Editing a minibinder against a GIN domain protein

The target is an auto-transporter adhesin head GIN domain-containing protein from Bacteroidota, possibly one domain of it.

Target sequence: MKKIILFLLITLNIGFIYGQTDGVSIIINNNKDIIETELNKTITFYIKGLSVSEIDRFKSGLKQIQGIKLHFLTLTNQQLNVANGKIEMTKTYDKKQLITFLGKYNIKEIVINGKPKTVKDFFYKKENGQLITK

Starting binder sequence: SLAYKREVLRRLRTILAVLKFLYRAYENEPNKSKIDKEVLKLAAAAIKQARKSIREVEKEDDERVMRAHYETVMIRFIVVYDKMPN

Predicted complex (target, then binder):
Amino acid sequence: MKKIILFLLITLNIGFIYGQTDGVSIIINNNKDIIETELNKTITFYIKGLSVSEIDRFKSGLKQIQGIKLHFLTLTNQQLNVANGKIEMTKTYDKKQLITFLGKYNIKEIVINGKPKTVKDFFYKKENGQLITK
Amino acid sequence: SLAYKREVLRRLRTILAVLKFLYRAYENEPNKSKIDKEVLKLAAAAIKQARKSIREVEKEDDERVMRAHYETVMIRFIVVYDKMPN
Repeated sequence: MKKIILFLLITLNIGFIYGQTDGVSIIINNNKDIIETELNKTITFYIKGLSVSEIDRFKSGLKQIQGIKLHFLTLTNQQLNVANGKIEMTKTYDKKQLITFLGKYNIKEIVINGKPKTVKDFFYKKENGQLITK
Repeated sequence: SLAYKREVLRRLRTILAVLKFLYRAYENEPNKSKIDKEVLKLAAAAIKQARKSIREVEKEDDERVMRAHYETVMIRFIVVYDKMPN
């Protein structure tokens, strides 16, 4: 049964590469996977589109960002290039460094509950229709 | 485009049908392990998301949003697959 489901999953992926974007996707399954307190913000997420070697580099890069603690980043599915991760961000984390880092890996959008947001819209507040890029 | 919407919906409906089949198969197991119960929980969440995403894609004109729904449901399905014991 499980082997048949894997072949189905692979087949469901193939047809979408025609007319593709060449992006890496960050997917947050539920708003509950974003936990914000007065001291920190914790995000549990999936990444789709990074190879095994890219995951190791992505992990190392995340650890170098000021105010970011990487709890884990592990492969969920190697054949579909899916990994599961959890980061913690202090109130003073370097938003610019993080956004720049995500752009290096061609991550342009974060999907939450099926709704896409740009990386900037996800990390920066809007006040009066303008992004606060403090 | 309409062709892109039809393809997304066809794939989502296929995923939903498979998720329902898996849910019934695990639901009917008389000696459920802790892992089997977790698969049921994950499958129920995936079914709920798939139904919601189908409704949203039916009304949606933006292919970027349709793709975001599809990717979300695919991740849900992969999570169920990953938890399955065999």

All structures and outcomes here are computer predictions, not measurements, and real binding may differ.

The first candidate carries Glu71Gln and Arg76Tyr in the binder's third helix. Glu71 forms a salt bridge with the target's Lys48, while Arg76 lies against target Asn29 and hydrogen bonds to its backbone. The pair is predicted to be advantageous, and this candidate becomes the incumbent, the design that receives the next edits. Gln71 hydrogen bonds to target Ser25, and Tyr76 rests against Asn29. Binder Arg11 and Lys52 gain hydrogen bonds, although Thr72 loses one. Neutral polar groups may suit this patch, but neither edit can be credited alone.

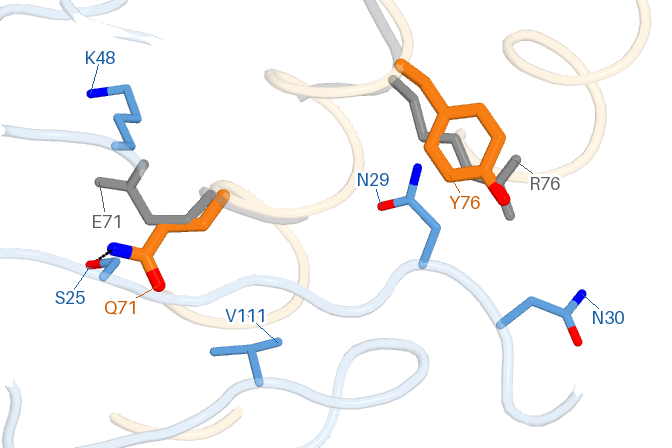
Arg76Tyr and Glu71Gln near target Ser25, Asn29 and Lys48, with old side chains gray, new ones orange and target residues blue. These views use one predicted model apiece and draw its polar contacts as dashes; some don't hold up in repeat predictions, and the text doesn't count them.

Next comes Phe77Leu, also in the third helix, where the phenylalanine spans Ile5, Leu8, Leu9 and Leu12 of the target's N-terminal helix. The result is expected to be a weaker binder and is dropped. Leucine reaches only Leu9. It is still hydrophobic, but probably too small to cover a surface running along two helical turns.

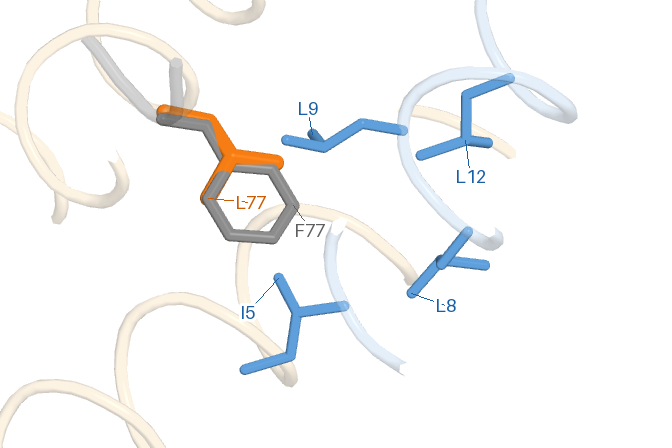
Phe77Leu with target Ile5, Leu8, Leu9 and Leu12.

Ala3His and Phe21Trp in the first helix then accompany Tyr76Trp and Phe77Tyr. Ala3 grazes target Tyr18, Phe21 meets Met1, Tyr76 meets Asn29, and Phe77 covers its hydrophobic patch. The combination is predicted to be very damaging. The binder settles in a different position: His3 has no lasting contact, Trp21 meets target Leu6, Trp76 stays by Asn29, and Tyr77 faces Phe7 and Ile10. The enlarged rings may not fit the original arrangement.

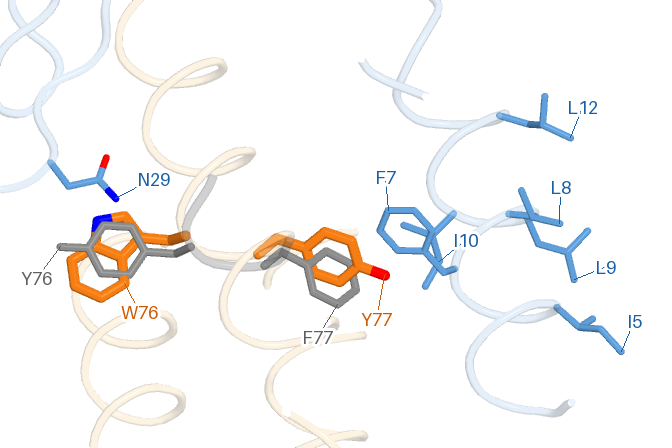
Phe77Tyr and Tyr76Trp with target Ile5, Phe7, Leu8, Leu9, Ile10, Leu12 and Asn29.

Glu63Tyr replaces a third-helix residue that has no consistent contact with the target. The edit is predicted to be tolerated, making no real difference, so the incumbent stays. The tyrosine only brushes target Gln20, and a ring presumably adds little where there is so little to bury it against.

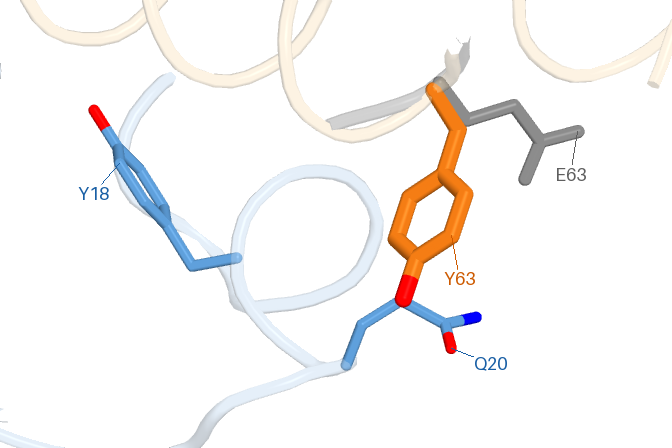
Glu63Tyr with target Tyr18 and Gln20.

The next candidate pairs Arg11Leu with Arg64Lys. From the first helix, Arg11 hydrogen bonds to the backbone of target Leu12 and Ile14 and lies against Leu12 and Phe16. Arg64, in the third, forms a salt bridge with target Glu109. A weaker binder is expected, and both edits are discarded. Leu11 retains only Phe16, since its side chain cannot hydrogen bond, and Lys64 hardly reaches Glu109. Either loss could contribute.

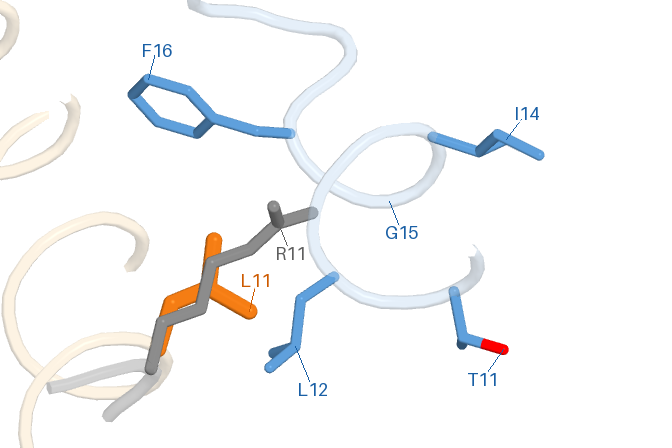
Arg11Leu with target Leu12, Ile14, Gly15 and Phe16.

Ile78Leu and Tyr81Arg alter the far end of the third helix. Ile78 touches target Leu9 and Leu80, while Tyr81 covers Lys2, Ile5, Leu6 and Leu9, with a backbone hydrogen bond to Lys2. Together they are predicted to be severely damaging, and the binder can no longer be placed reliably. A positive charge among hydrophobic residues and beside a lysine is a plausible cause, though the reshaped side chain at 78 may also matter.

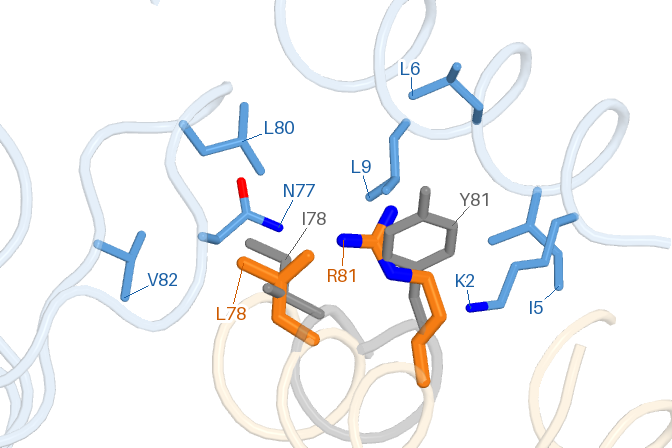
Tyr81Arg and Ile78Leu with target Lys2, Ile5, Leu6, Leu9 and Leu80.

Tyr70His and Asp82Pro follow, both in the third helix. Tyr70 hydrogen bonds to the backbone of target Leu12 and touches Phe16, and Asp82 sits against target Thr76. This candidate is expected to be a much weaker binder. It moves on the target, with His70 just skimming Tyr18 and Pro82 making no stable contact. Histidine may be too short for the backbone bond, and proline may disturb the helix end.

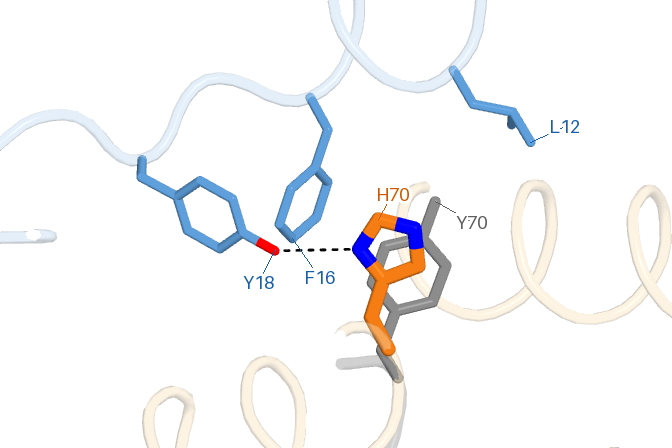
Tyr70His with target Leu12, Phe16 and Tyr18.

Another candidate combines Tyr4Arg, Leu22Asp, Met74Ala and Asp82His. In the first helix, Tyr4 contacts target Phe16 and Tyr18, and Leu22 contacts Met1 and Ile5. Met74 meets target Leu12 and Asn13, and Asp82 meets Thr76. The set is predicted to be highly damaging, leaving no dependable model of the complex. Three largely nonpolar side chains become charged or tiny, which probably strips too much cover from the target's helix and the following loop.

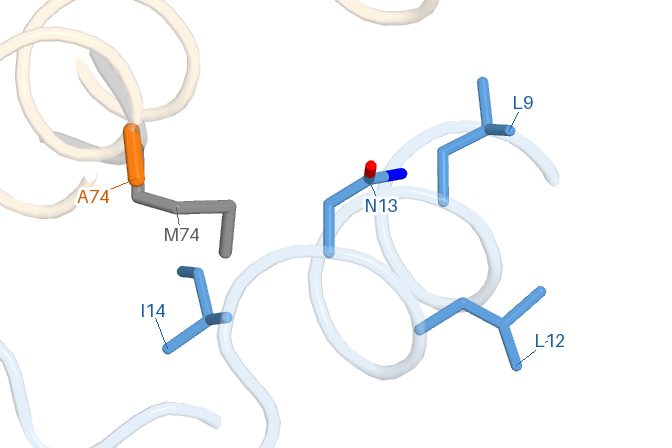
Met74Ala with target Leu9, Leu12, Asn13 and Ile14.

Gln49Arg in the second helix is then joined by Val65Thr, Val79Glu and Asp82Glu. Gln49 only grazes target Asn113, while Val65 touches Pro116, Val79 touches Tyr46, and Asp82 touches Thr76. A stronger binder is expected, and all four edits enter the incumbent. Arg49 hydrogen bonds to target Asn113 and the backbone of Asn29. Thr65, Glu79 and Glu82 keep the old contacts, with the glutamates adding hydrogen bonds to target Tyr46 and Asn77 respectively. Binder Tyr76 also gains a bond to target Asn30, while Lys52 loses its own to Asn113. Longer polar side chains seem to reach partners that shorter ones miss, though their separate contributions are unknown.

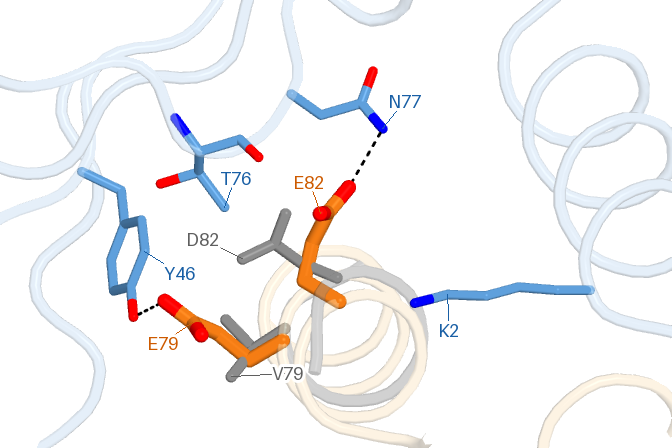
Asp82Glu and Val79Glu with target Lys2, Tyr46, Thr76 and Asn77.

The next edits are Ala43Leu, Arg49Gln, Tyr70Phe and Glu82Asp. Ala43, in the second helix, has no regular target contact, while Arg49, Tyr70 and Glu82 hydrogen bond to the target at Asn29 and Asn113, at Leu12, and at Asn77 respectively. The group is predicted to be very damaging, and the binder's placement becomes uncertain. Shortening two side chains and removing the tyrosine hydroxyl likely sacrifices several bonds at once.

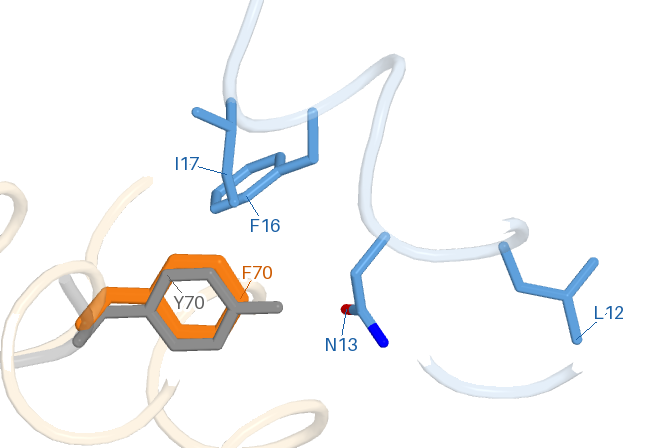
Tyr70Phe with target Leu12, Asn13, Phe16 and Ile17.

Arg49Leu is tried with Arg64Lys. Arg49 links target Asn29 and Asn113, and Arg64 pairs with Glu109 while leaning on Pro116. The candidate is expected to be a far weaker binder, with no trustworthy bound arrangement. Leucine offers the asparagines no hydrogen bonds, and lysine has less reach than arginine, but the two effects cannot be separated.

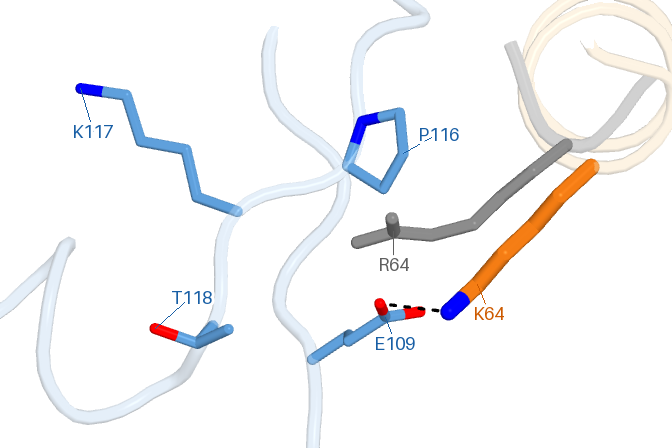
Arg64Lys with target Glu109 and Pro116.

Tyr81Trp acts alone on the ring that covers target Lys2, Ile5, Leu6 and Leu9. It is predicted to be strongly damaging. Tryptophan keeps the backbone hydrogen bond and three of these neighbors but loses Leu9. Farther away, binder Ile15 and Tyr70 lose target Leu12, and Val18 loses Leu8. The bulkier ring may pry the target's helix out of its snug fit, so aromatic character alone seems insufficient.

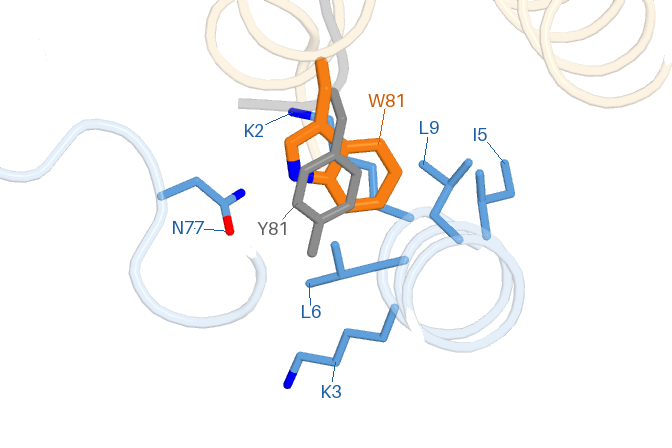
Tyr81Trp with target Lys2, Ile5, Leu6 and Leu9.

Arg67His and Gln71Thr sit one turn apart in the third helix. Arg67 forms a salt bridge with target Glu109, and Gln71 hydrogen bonds to Ser25. The expected result is a much weaker binder. His67 bonds to the backbone of target Phe16 and Ile17, and Thr71 touches Ile17 and Ile27, but the binder is displaced and its first helix loses contacts with target Leu8 and Leu12. The new interactions apparently do not repay those given up.

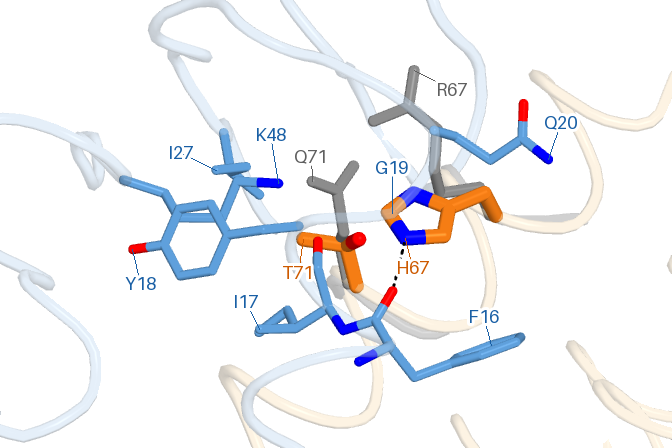
Arg67His and Gln71Thr with target Phe16, Ile17, Gln20 and Ile27.

Tyr4Phe, Tyr76Lys, Phe77His and Glu79Trp come next. Tyr4 touches target Phe16, Tyr76 engages Asn29 and Asn30, Phe77 spans the hydrophobic face of the target's helix, and Glu79 bonds to Tyr46. These edits are predicted to be severely damaging, and no convincing complex emerges. A polar histidine among leucines and a bulky tryptophan in place of a hydrogen bond acceptor are both possible causes.

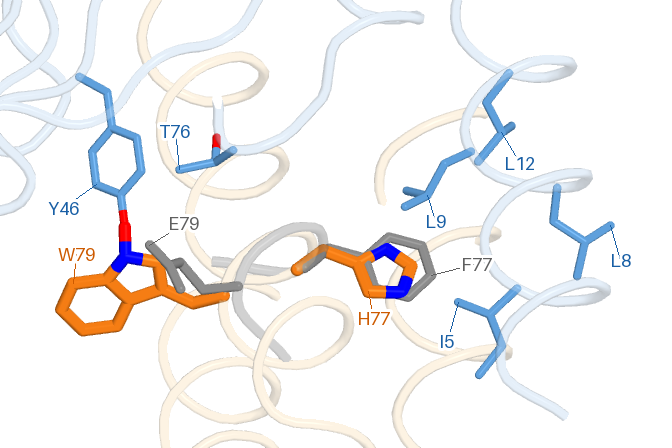
Phe77His and Glu79Trp with target Ile5, Leu8, Leu9, Leu12 and Tyr46.

Ala68Val changes a third-helix residue that nestles against target Val111, Lys115 and Pro116. A far weaker binder is expected, and its position on the target cannot be modelled with confidence. The two surfaces are already close here, so there is probably no room for a branched side chain.

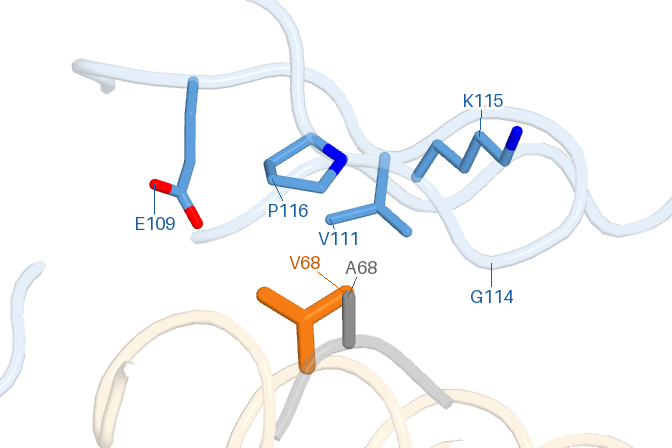
Ala68Val with target Val111, Gly114, Lys115 and Pro116.

Tyr70Thr and Tyr76Arg replace the tyrosines that hydrogen bond to the backbone of target Leu12 and to Asn30, respectively. The pair is predicted to be damaging and is not kept. Thr70 still touches target Phe16 and Arg76 still touches Asn29, but both hydrogen bonds vanish, as do backbone bonds from binder Arg11 and Arg49. Staying in contact seems not to substitute for a well-placed hydroxyl.

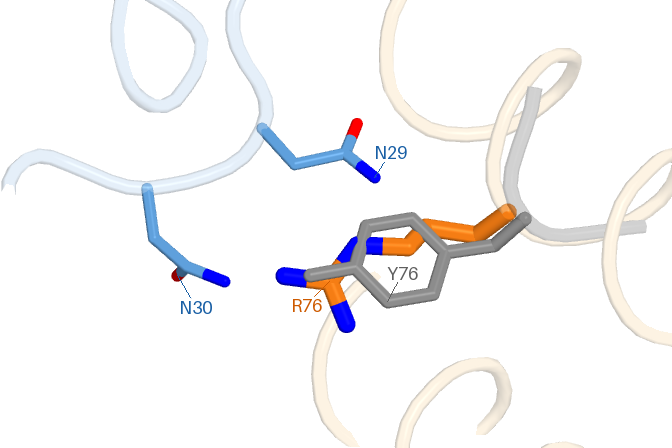
Tyr76Arg with target Asn29 and Asn30.

Arg11Gln is tested singly, where arginine bonds to the backbone of target Leu12 and lies against Leu12 and Phe16. This candidate is expected to be a weaker binder, so the incumbent stands. Glutamine bonds instead to the backbone of target Asn13 and Gly15 and touches Ile14 and Ile17, while binder Ile15 and Val18 lose target Leu12 and Leu8. Arginine's length may let it bond to the backbone while preserving the hydrophobic contacts nearby.

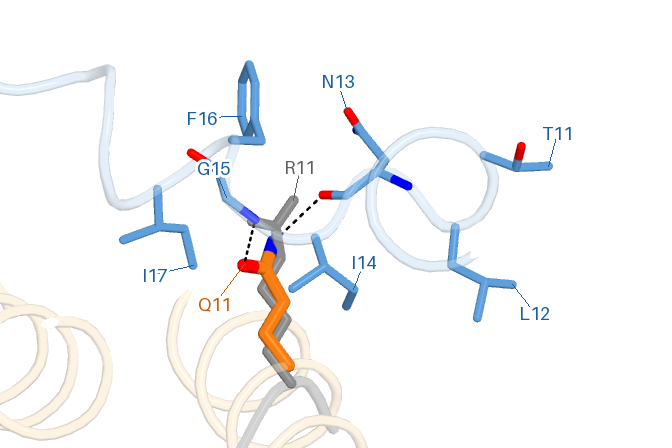
Arg11Gln with target Leu12, Asn13, Ile14, Gly15, Phe16 and Ile17.

A further candidate brings together Arg11Trp, Arg67Asn, Phe77Trp and Glu82Thr. On the target, Arg11 holds Leu12 and Phe16, Arg67 pairs with Glu109, Phe77 covers Ile5, Leu8, Leu9 and Leu12, and Glu82 engages Thr76 and Asn77. The prediction is that they are highly damaging. Trp11 has no persistent contact, Asn67 and Thr82 only skim the target, and Trp77 retains just Ile5 and Leu12. The losses are too widespread to blame on one edit.

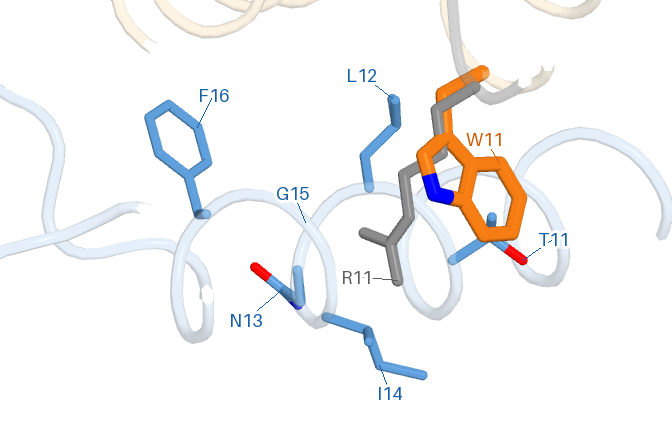
Arg11Trp with target Leu12, Ile14, Gly15 and Phe16.

Ala68Gly removes the methyl group that faces target Val111, Lys115 and Pro116. The edit is predicted to be advantageous and is carried forward. Glycine itself only brushes Val111 and Gly114, but binder His69 gains a backbone-to-backbone hydrogen bond with target Gly114, Thr72 meets Asn29, and Met84 regains contact with Lys2. Glycine usually destabilizes a helix, yet here it probably lets the target's loop come closer, consistent with the result for valine.

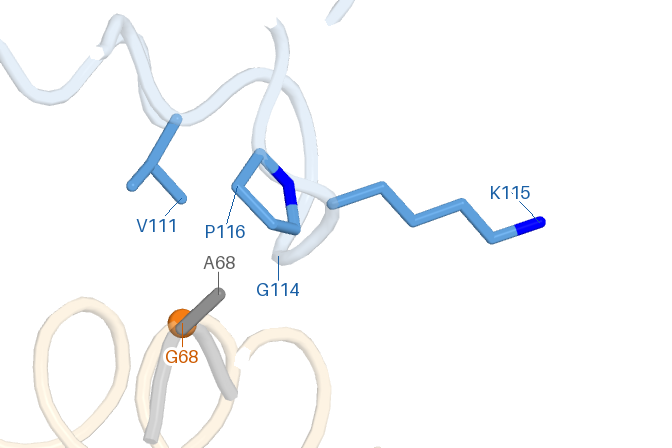
Ala68Gly with target Val111, Gly114, Lys115 and Pro116.

This candidate is the best overall, carrying Gln49Arg, Val65Thr, Ala68Gly, Glu71Gln, Arg76Tyr, Val79Glu and Asp82Glu. Its interface is confidently modelled, and it is expected to be a much stronger binder than the starting design.

Final binder sequence: SLAYKREVLRRLRTILAVLKFLYRAYENEPNKSKIDKEVLKLAAAAIKRARKSIREVEKEDDERTMRGHYQTVMIYFIEVYEKMPN

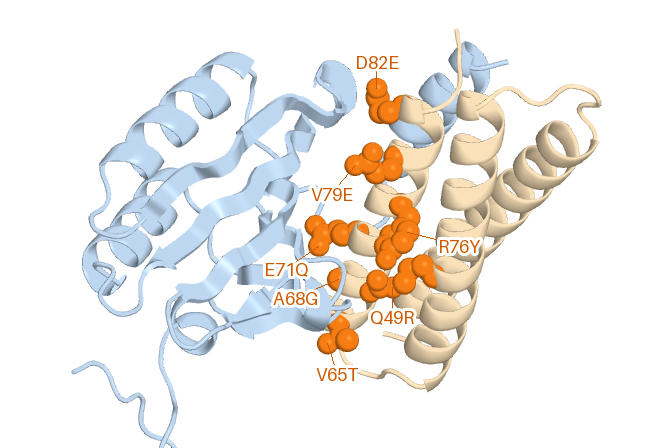
The whole final complex, with the target pale blue, the binder pale orange, and side chains that differ from the start as orange spheres.

The predictions favor a closely fitted hydrophobic cradle for the target's Ile5, Leu6, Leu8, Leu9 and Leu12. Binder Phe77 and Tyr81 are central to it, supported by Ile15, Val18, Leu22, Met74 and Ile78, while Ile75 covers target Ile27 and Tyr46. Size matters, since leucine at 77 and tryptophan at 81 each fare worse on their own. Where the target's helix ends, the preferred residues are long hydrogen bond donors, Arg11 and Tyr70, that reach the backbone of Leu12.

On the target's strands and loops, the predictions favor polar binder side chains with enough reach: Arg49 for Asn29 and Asn113, Gln71 for Ser25, Tyr76 for Asn30, Glu79 for Tyr46, Glu82 for Asn77, and Arg64 and Arg67 for Glu109. These were edited in groups, so their individual worth is less certain. Binder position 68 does best with no side chain, leaving room for the target's Gly114 loop. The changes to avoid are bulk at 68, charged or ill-fitting side chains in the hydrophobic cradle, and replacements that give up these hydrogen bonds, even when they make new contacts elsewhere.